# Designing a minibinder against a GNAT family acetyltransferase

A glutamate on a beta strand is the most distinctive residue of this site on the target, a GNAT family acetyltransferase, because it offers a binder both its backbone and its charged side chain. Beside that strand runs a helix with a largely hydrophobic face. The binder is a 67-residue minibinder. All structures and effects described here come from a structural model, so they are plausible predictions that no experiment has checked.

Target sequence: MISALAGEPAAQHHIRARWDTQQSDDGVYLIAERDGEIVGQTILLRRSKYDELRADADPAEINALQAYVRRHGIGTAIIRAAEAIAAGEWNRSAIGLAVGLDNDPARALYERLGYEPWSGPHLLDYWTEQAADGSVVRTHNDPCEYLIKTF

Starting binder sequence: MKISINKETGIIEIFLKLKSKEELEKIKENIKELRKVLKKNGYSILVVYNPELQVLIVISPRSKEER

A model of the two together, with the target as the first chain:
């Protein structure tokens, strides 16, 4: 699915605002641009948000990856940038991400890029929807599979 | 500057750590011109960056179905 963020100016505004106030201790936002247009983004965490992963492989983690235009390799480029940072700048030994159980296209992409299923149990992907002022609107716990790549 | 080439996919990755936001904007401007040449030769180019000025330039072959 083409990302909904491409057609929602408020969501793009939040990405730009968060860019300006980046949380450097936990990780970084990655922005992909083509011809001055933001075409994708992700959060790259220094360590997985999942305690189970931190107790095992302790990988860096790709979170909230969105590619607003499906073709042209945007997701691949963002993933490769995350890998280069995690391996080369942060000296992490692995990188991973949670994928929704019904997201076969994403799973296929990561598998082509060398990611493999983590041997642990399925996880609950905890995340919160927030209003513009930062207050929590809704909390989600989605079952997911974890994929991991060692460097 | 680190450069990697995946000969199986043809993807070229150029990783940079820049010293200023001005350098990033200058690189983006230069990439607009480079993209014209790359597009004619069947390649796409993307810039992936973050506020710490870590920048990945990704040059990828376009598939015939995407051209």

At the start, the binder's third strand pairs with the target's strand, with backbone hydrogen bonds from binder Val47 to target Glu33 and from binder Tyr49 to target Ile31. Side chains from the binder's sheet lie against the target helix, while the binder's first helix supplies salt bridges.

1. The first change is Val48Tyr, in the binder's pairing strand. The valine sits among target Ala32, Ala77, Ile78 and Ala81, where strand meets helix. The change is predicted to be severely damaging, and the starting design remains the parent sequence. The variant cannot be placed on the target with confidence, probably because a phenol ring needs more room than this hollow offers.

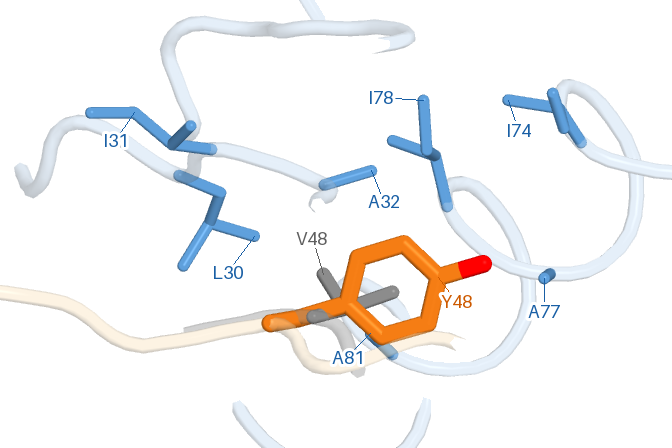
Val48Tyr near target Ala32, Ala77, Ile78 and Ala81, with the old side chain in gray, the new one in orange and target residues in blue. In every panel, a dashed line is a polar contact in that particular model; the text follows the consensus of the predictions, so the two can differ.

2. Glu66Asp shortens an acidic side chain in the binder's second helix that only grazes target Arg71 and His72. The prediction is essentially unchanged, so the parent sequence stays. The aspartate has no lasting contact with the target, which suggests that the glancing one contributes little.

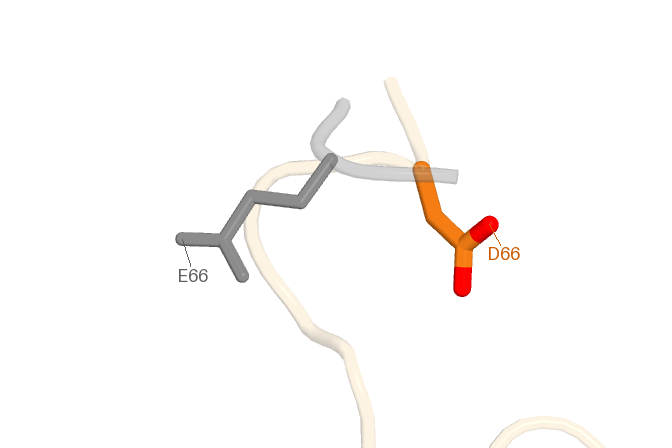
Glu66Asp, with the old binder laid onto the new pose and no target residue near enough to draw.

3. Glu13Leu alters the binder's second strand, where the glutamate lies against target Arg80 and forms a salt bridge with it. This variant is a poorer predicted binder and is set aside. No reliable bound arrangement emerges. Leucine cannot complement the arginine's charge, so the missing ion pair is the likely cost.

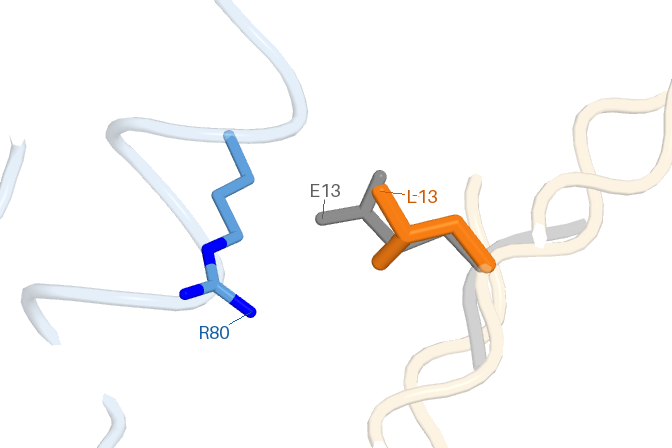
Glu13Leu beside target Arg80.

4. Val48Gly removes the binder side chain that nestles among target Ala32, Ala77, Ile78 and Ala81. It comes out far behind in the prediction, and valine stays. Again the binder's placement is uncertain. Glycine would empty the hollow and loosen the pairing strand, and together with the tyrosine result this suggests a pocket with a narrow preference for size.

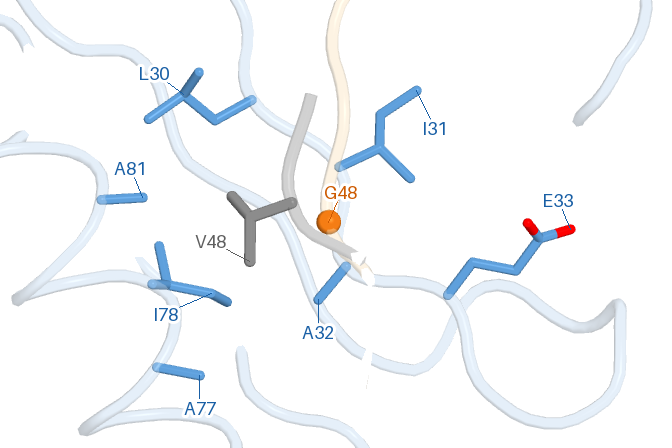
Val48Gly among target Ala32, Ala77, Ile78 and Ala81.

5. Tyr49Ile changes the next residue along the binder strand. Besides its backbone bond to target Ile31, the tyrosine rests against target Trp19, Ile31 and Glu33 and hydrogen bonds to that glutamate. Isoleucine is predicted to be tolerated, though it brings no gain and is not kept. Only the backbone bond remains, so the ring's contacts appear dispensable, at least with this replacement.

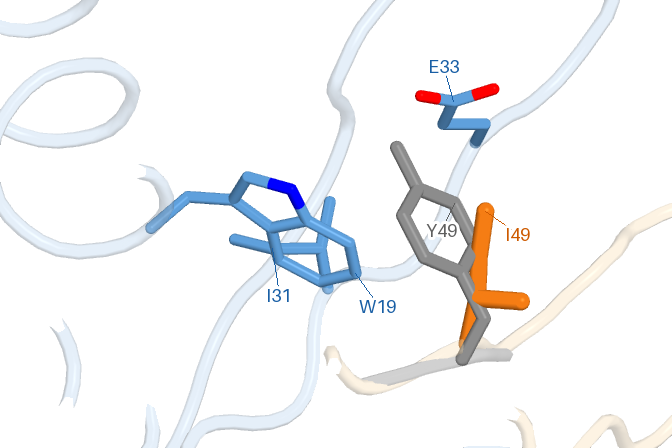
Tyr49Ile with target Trp19, Ile31 and Glu33.

6. Tyr49Leu replaces the same binder tyrosine, lying over target Trp19, Ile31 and Glu33, with an isomer of isoleucine. The variant is expected to be a weaker binder, and the parent sequence keeps tyrosine. The backbone bond to Ile31 survives, but binder Phe15 loses touch with target Glu89, and binder Asn50 with target Val28. Since isoleucine also lacks the ring, its absence alone cannot be the reason. Tyrosine and the beta-branched isoleucine both favor strands more than leucine does, and may hold this segment in better shape.

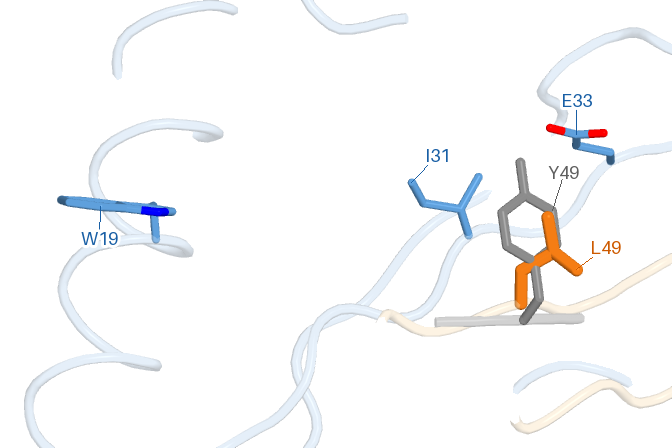
Tyr49Leu with target Trp19, Ile31 and Glu33.

7. Pro51Ser and Arg67Gln arrive together. The proline, in the binder loop after the pairing strand, leans on target Trp19 and Gln22, while the terminal arginine has no persistent partner. The pair is predicted to be advantageous, and both enter the parent sequence. Ser51 merely brushes Gln22 and Gln67 finds no stable contact, so the contacts do not explain the gain. A more flexible loop might help, but neither change can be credited separately.

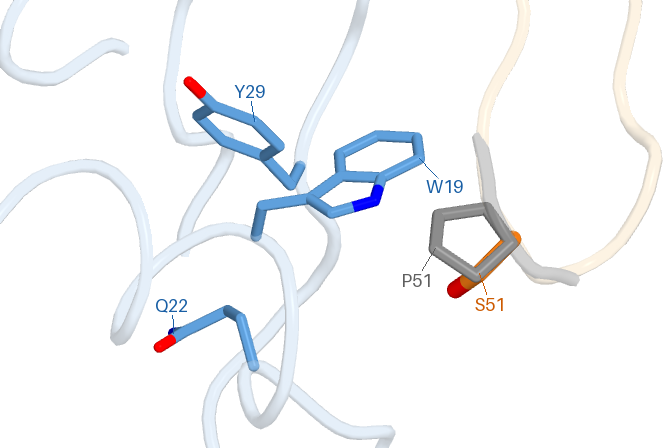
Pro51Ser near target Trp19, Gln22 and Tyr29.

8. Arg35Lys is combined with Asn50Phe. Binder Arg35, on the first helix, lies against target Asp35 in a salt bridge, and binder Asn50 ends the pairing strand against target Val28 and Leu30. The result is a much poorer predicted binder, and neither change is retained. The complex is too uncertain for new contacts to be read. Lysine preserves the charge, which makes the bulky phenylalanine the more natural suspect, although this trial cannot separate them.

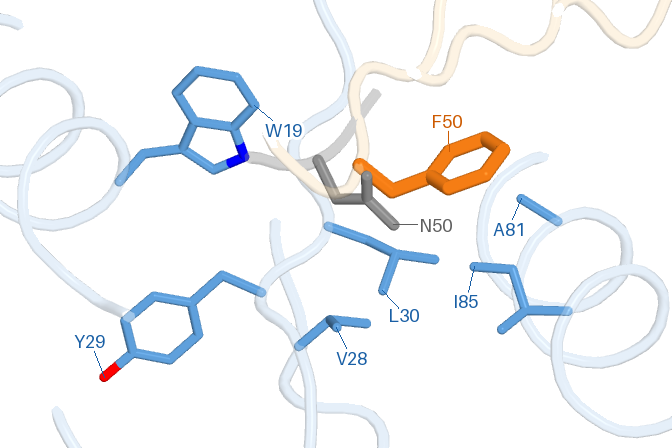
Asn50Phe near target Val28, Leu30, Ala81 and Ile85.

9. Leu46Thr falls early in the binder's pairing strand, where leucine touches target Arg34, Ile74 and Ala77. Threonine comes out ahead in the prediction and is carried forward. It gives up Ile74, stays against Ala77 and makes a hydrogen bond to Arg34, while binder Gln54 gains contact with target Glu89. A small, strand-favoring residue with both a methyl and a hydroxyl probably suits this border between hydrophobic and charged surface.

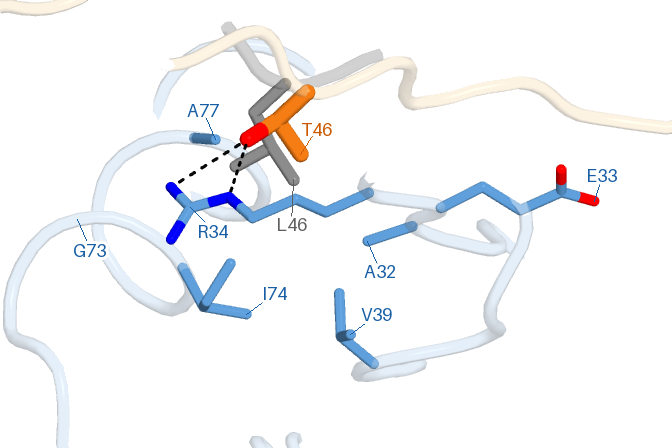
Leu46Thr with target Arg34, Ile74 and Ala77 among its neighbors.

10. Glu65Ala trims a residue in the binder's second helix that has no stable target contact in the current parent sequence. The two come out level in the prediction, and glutamate stays. The alanine's backbone hydrogen bonds to that of target Gly73. Meanwhile binder Arg35 comes near the like-charged target Arg34, and binder Gln54 leaves target Glu89. These small gains and losses may simply cancel.

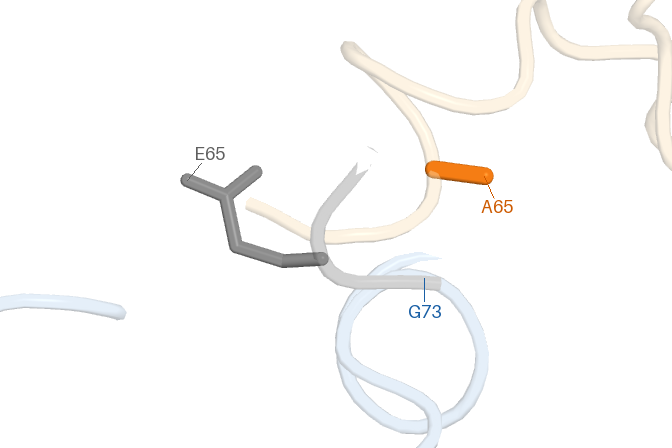
Glu65Ala near target Gly73, with the old binder laid onto the new pose.

11. Lys28Trp replaces a lysine on the binder's first helix that forms a salt bridge with target Glu33. The change is predicted to be neutral and is not adopted. Tryptophan lies against the same glutamate, and binder Glu66 picks up a hydrogen bond to target His72. Either these contacts compensate for the lost ion pair, or it contributes little to begin with.

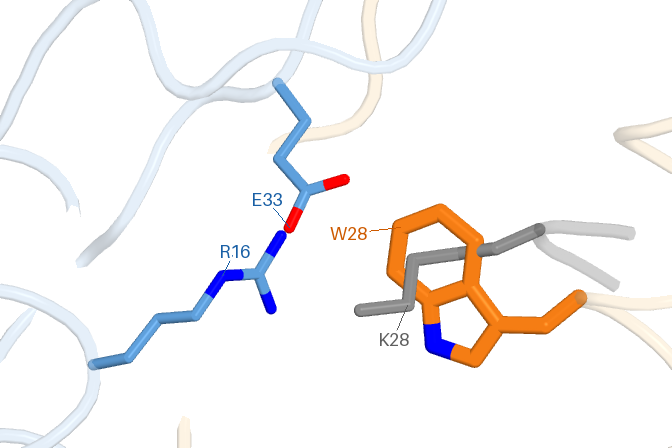
Lys28Trp beside target Arg16 and Glu33.

12. Leu56Trp enlarges a residue on the binder's fourth strand that rests on Arg80 and Ala81 of the target helix. A far weaker binder is expected, so leucine remains. The tryptophan contacts Ala81 and Ala84, while binder Phe15 loses target Ala84 and Ile85, and binder Glu52 loses target Val28. The indole seems to intrude on the phenylalanine's patch, disturbing the fit of sheet against helix.

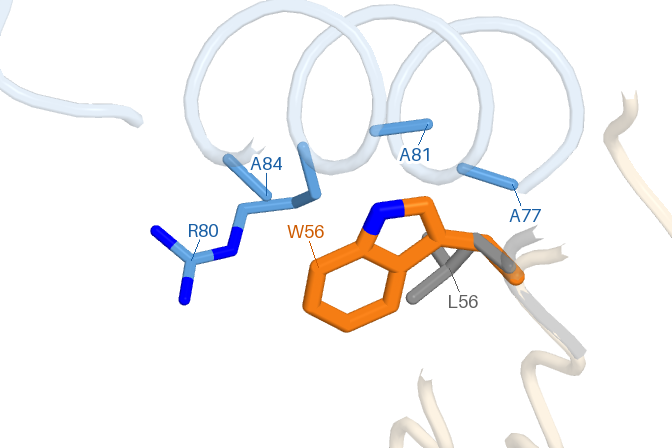
Leu56Trp against target Ala77, Arg80, Ala81 and Ala84.

13. Lys64Leu changes a residue in the binder's second helix that makes no consistent contact with the target. This gives a better predicted binder, which becomes the parent sequence. Leucine has no regular partner either, but its neighbor Glu65 now forms a salt bridge with target Arg34, and binder Gln54 loses its contact with target Glu89. The benefit is presumably indirect, perhaps from steadying or repositioning the short helix.

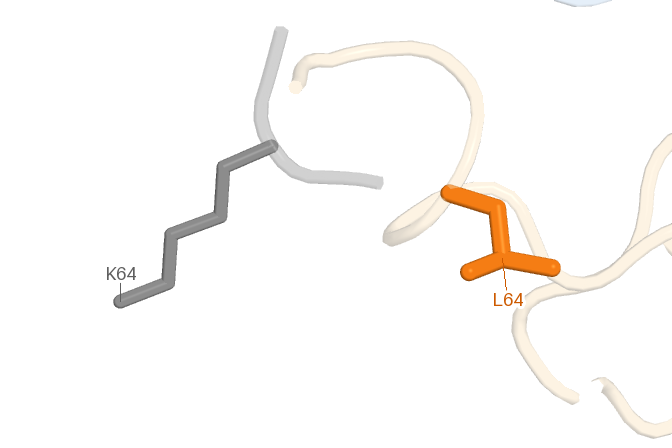
Lys64Leu, with the old binder laid onto the new pose and no target residue close enough to show.

14. Ile45Leu swaps isomers near the start of the binder's pairing strand, where isoleucine only skims target Glu33 and Arg34. It is predicted to be tolerated, without displacing the parent sequence. Leucine skims the same residues, as might be expected at a peripheral position. Binder Tyr49 and Ser51 gain contact with target Trp19, to no evident benefit.

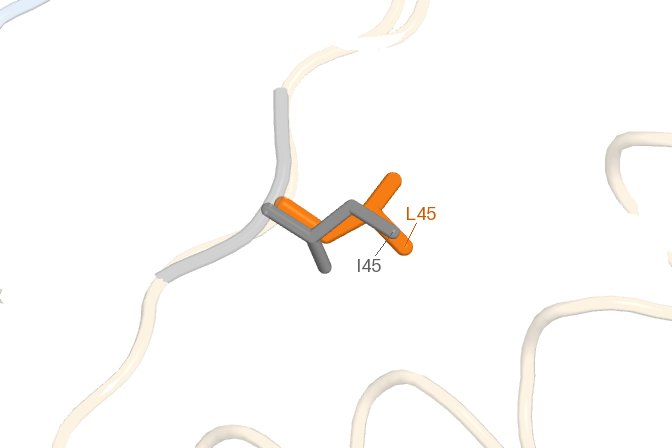
Ile45Leu, with no target residue near enough to draw.

15. Glu65Ala returns in the current parent sequence, where the binder glutamate forms a salt bridge with target Arg34 and lies against target Gly73. This time the change is predicted to be damaging, and glutamate is kept. Alanine touches target His72 and makes backbone hydrogen bonds with His72 and Gly73, but these apparently do not replace the ion pair. The contrast with trial 10 probably arises because the glutamate now has an interaction to lose.

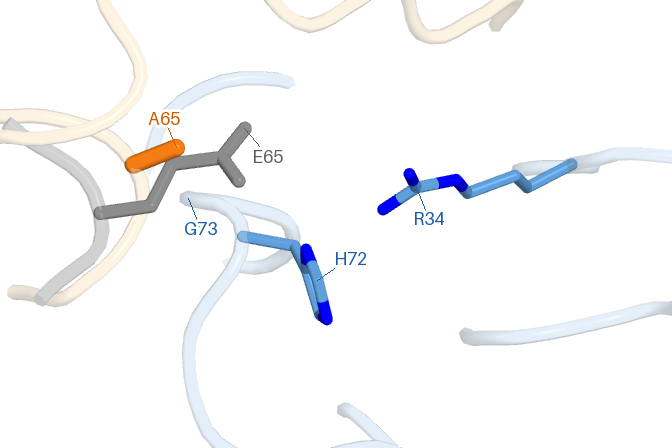
Glu65Ala with target Arg34, His72 and Gly73.

16. Ser63Thr adds a methyl group in the binder's second helix, at a serine with no settled target contact. The variant comes out neither ahead nor behind in the prediction, and serine stays. Threonine is equally unengaged, which likely accounts for the indifference.

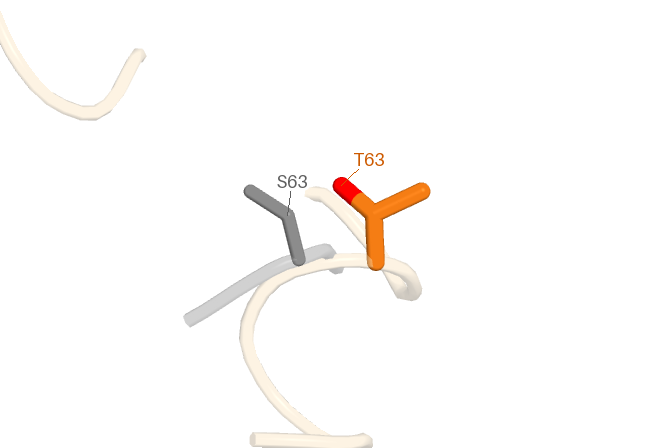
Ser63Thr, with no target residue within drawing range.

17. Glu52Phe puts an aromatic ring in the binder loop after the pairing strand, where the glutamate touches target Val28. Predicted binding is about the same, and the change is not carried forward. Phenylalanine also rests on Val28. The starting design's salt bridge from this glutamate to target Arg46 is already absent in the parent sequence, which may be why the charge is expendable.

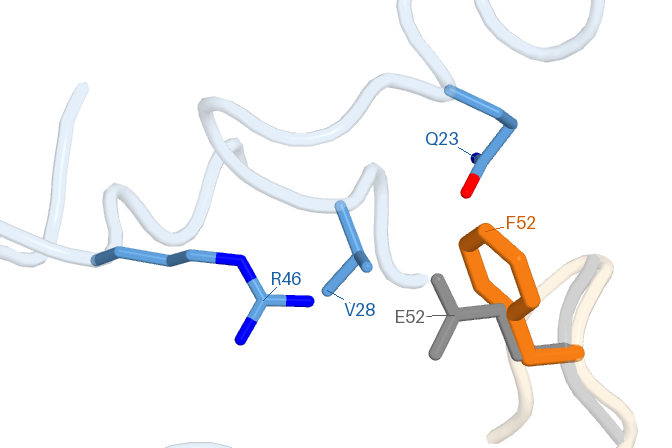
Glu52Phe near target Gln23, Val28 and Arg46.

18. Asn50Ile replaces the binder asparagine that sits against target Val28 and Leu30. The prediction puts it far behind, and asparagine is retained. Isoleucine keeps Leu30 but trades Val28 for target Ile85. Binder Phe15 loses target Ala84, and binder Lys28 loses both its packing and its salt bridge with target Glu33. Such scattered losses suggest that the binder shifts. A poor fit for bulkier hydrophobic groups here would also agree with the phenylalanine variant in trial 8.

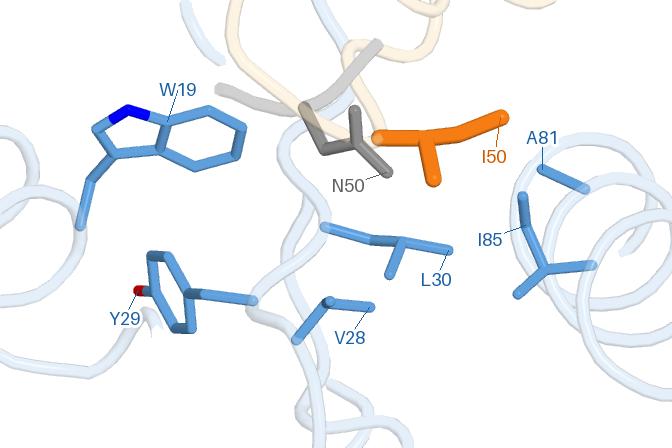
Asn50Ile near target Val28, Leu30 and Ile85.

The best design overall is the one from trial 13, carrying Leu46Thr, Pro51Ser, Lys64Leu and Arg67Gln. It is a far better predicted binder than the starting design, and its interface is modelled with confidence.

Final binder sequence: MKISINKETGIIEIFLKLKSKEELEKIKENIKELRKVLKKNGYSITVVYNSELQVLIVISPRSLEEQ

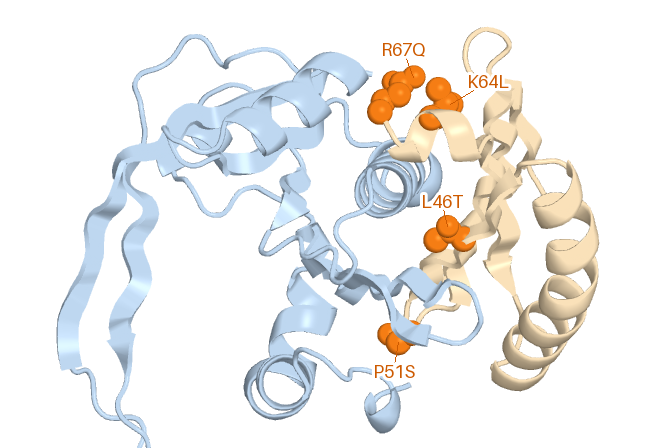
The whole final complex, with the target in pale blue, the binder in pale orange and the side chains that differ from the start as orange spheres.

Against this target, the predictions favor a binder that pairs a strand with target Ile31 and Glu33 and lays closely fitted side chains on the adjoining helix. The pairing runs through binder positions 47 and 49, with tyrosine or isoleucine preferred to leucine at 49. The packing favors a compact valine at binder position 48, a small polar asparagine at 50 and a moderately sized leucine at 56, leaving binder Phe15 room to reach target Ala84 and Ile85.

Around that core, the predictions favor polar partners for the target's arginines: binder Glu13 for target Arg80, and binder Thr46 and Glu65 for target Arg34, with binder Leu64 apparently helping indirectly. Binder positions 28, 45, 52, 63 and 66 accept the replacements tried. The changes to avoid are emptying or overfilling the pocket at position 48, adding hydrophobic bulk at 50 or 56, and removing a glutamate that is paired with target Arg80 or Arg34.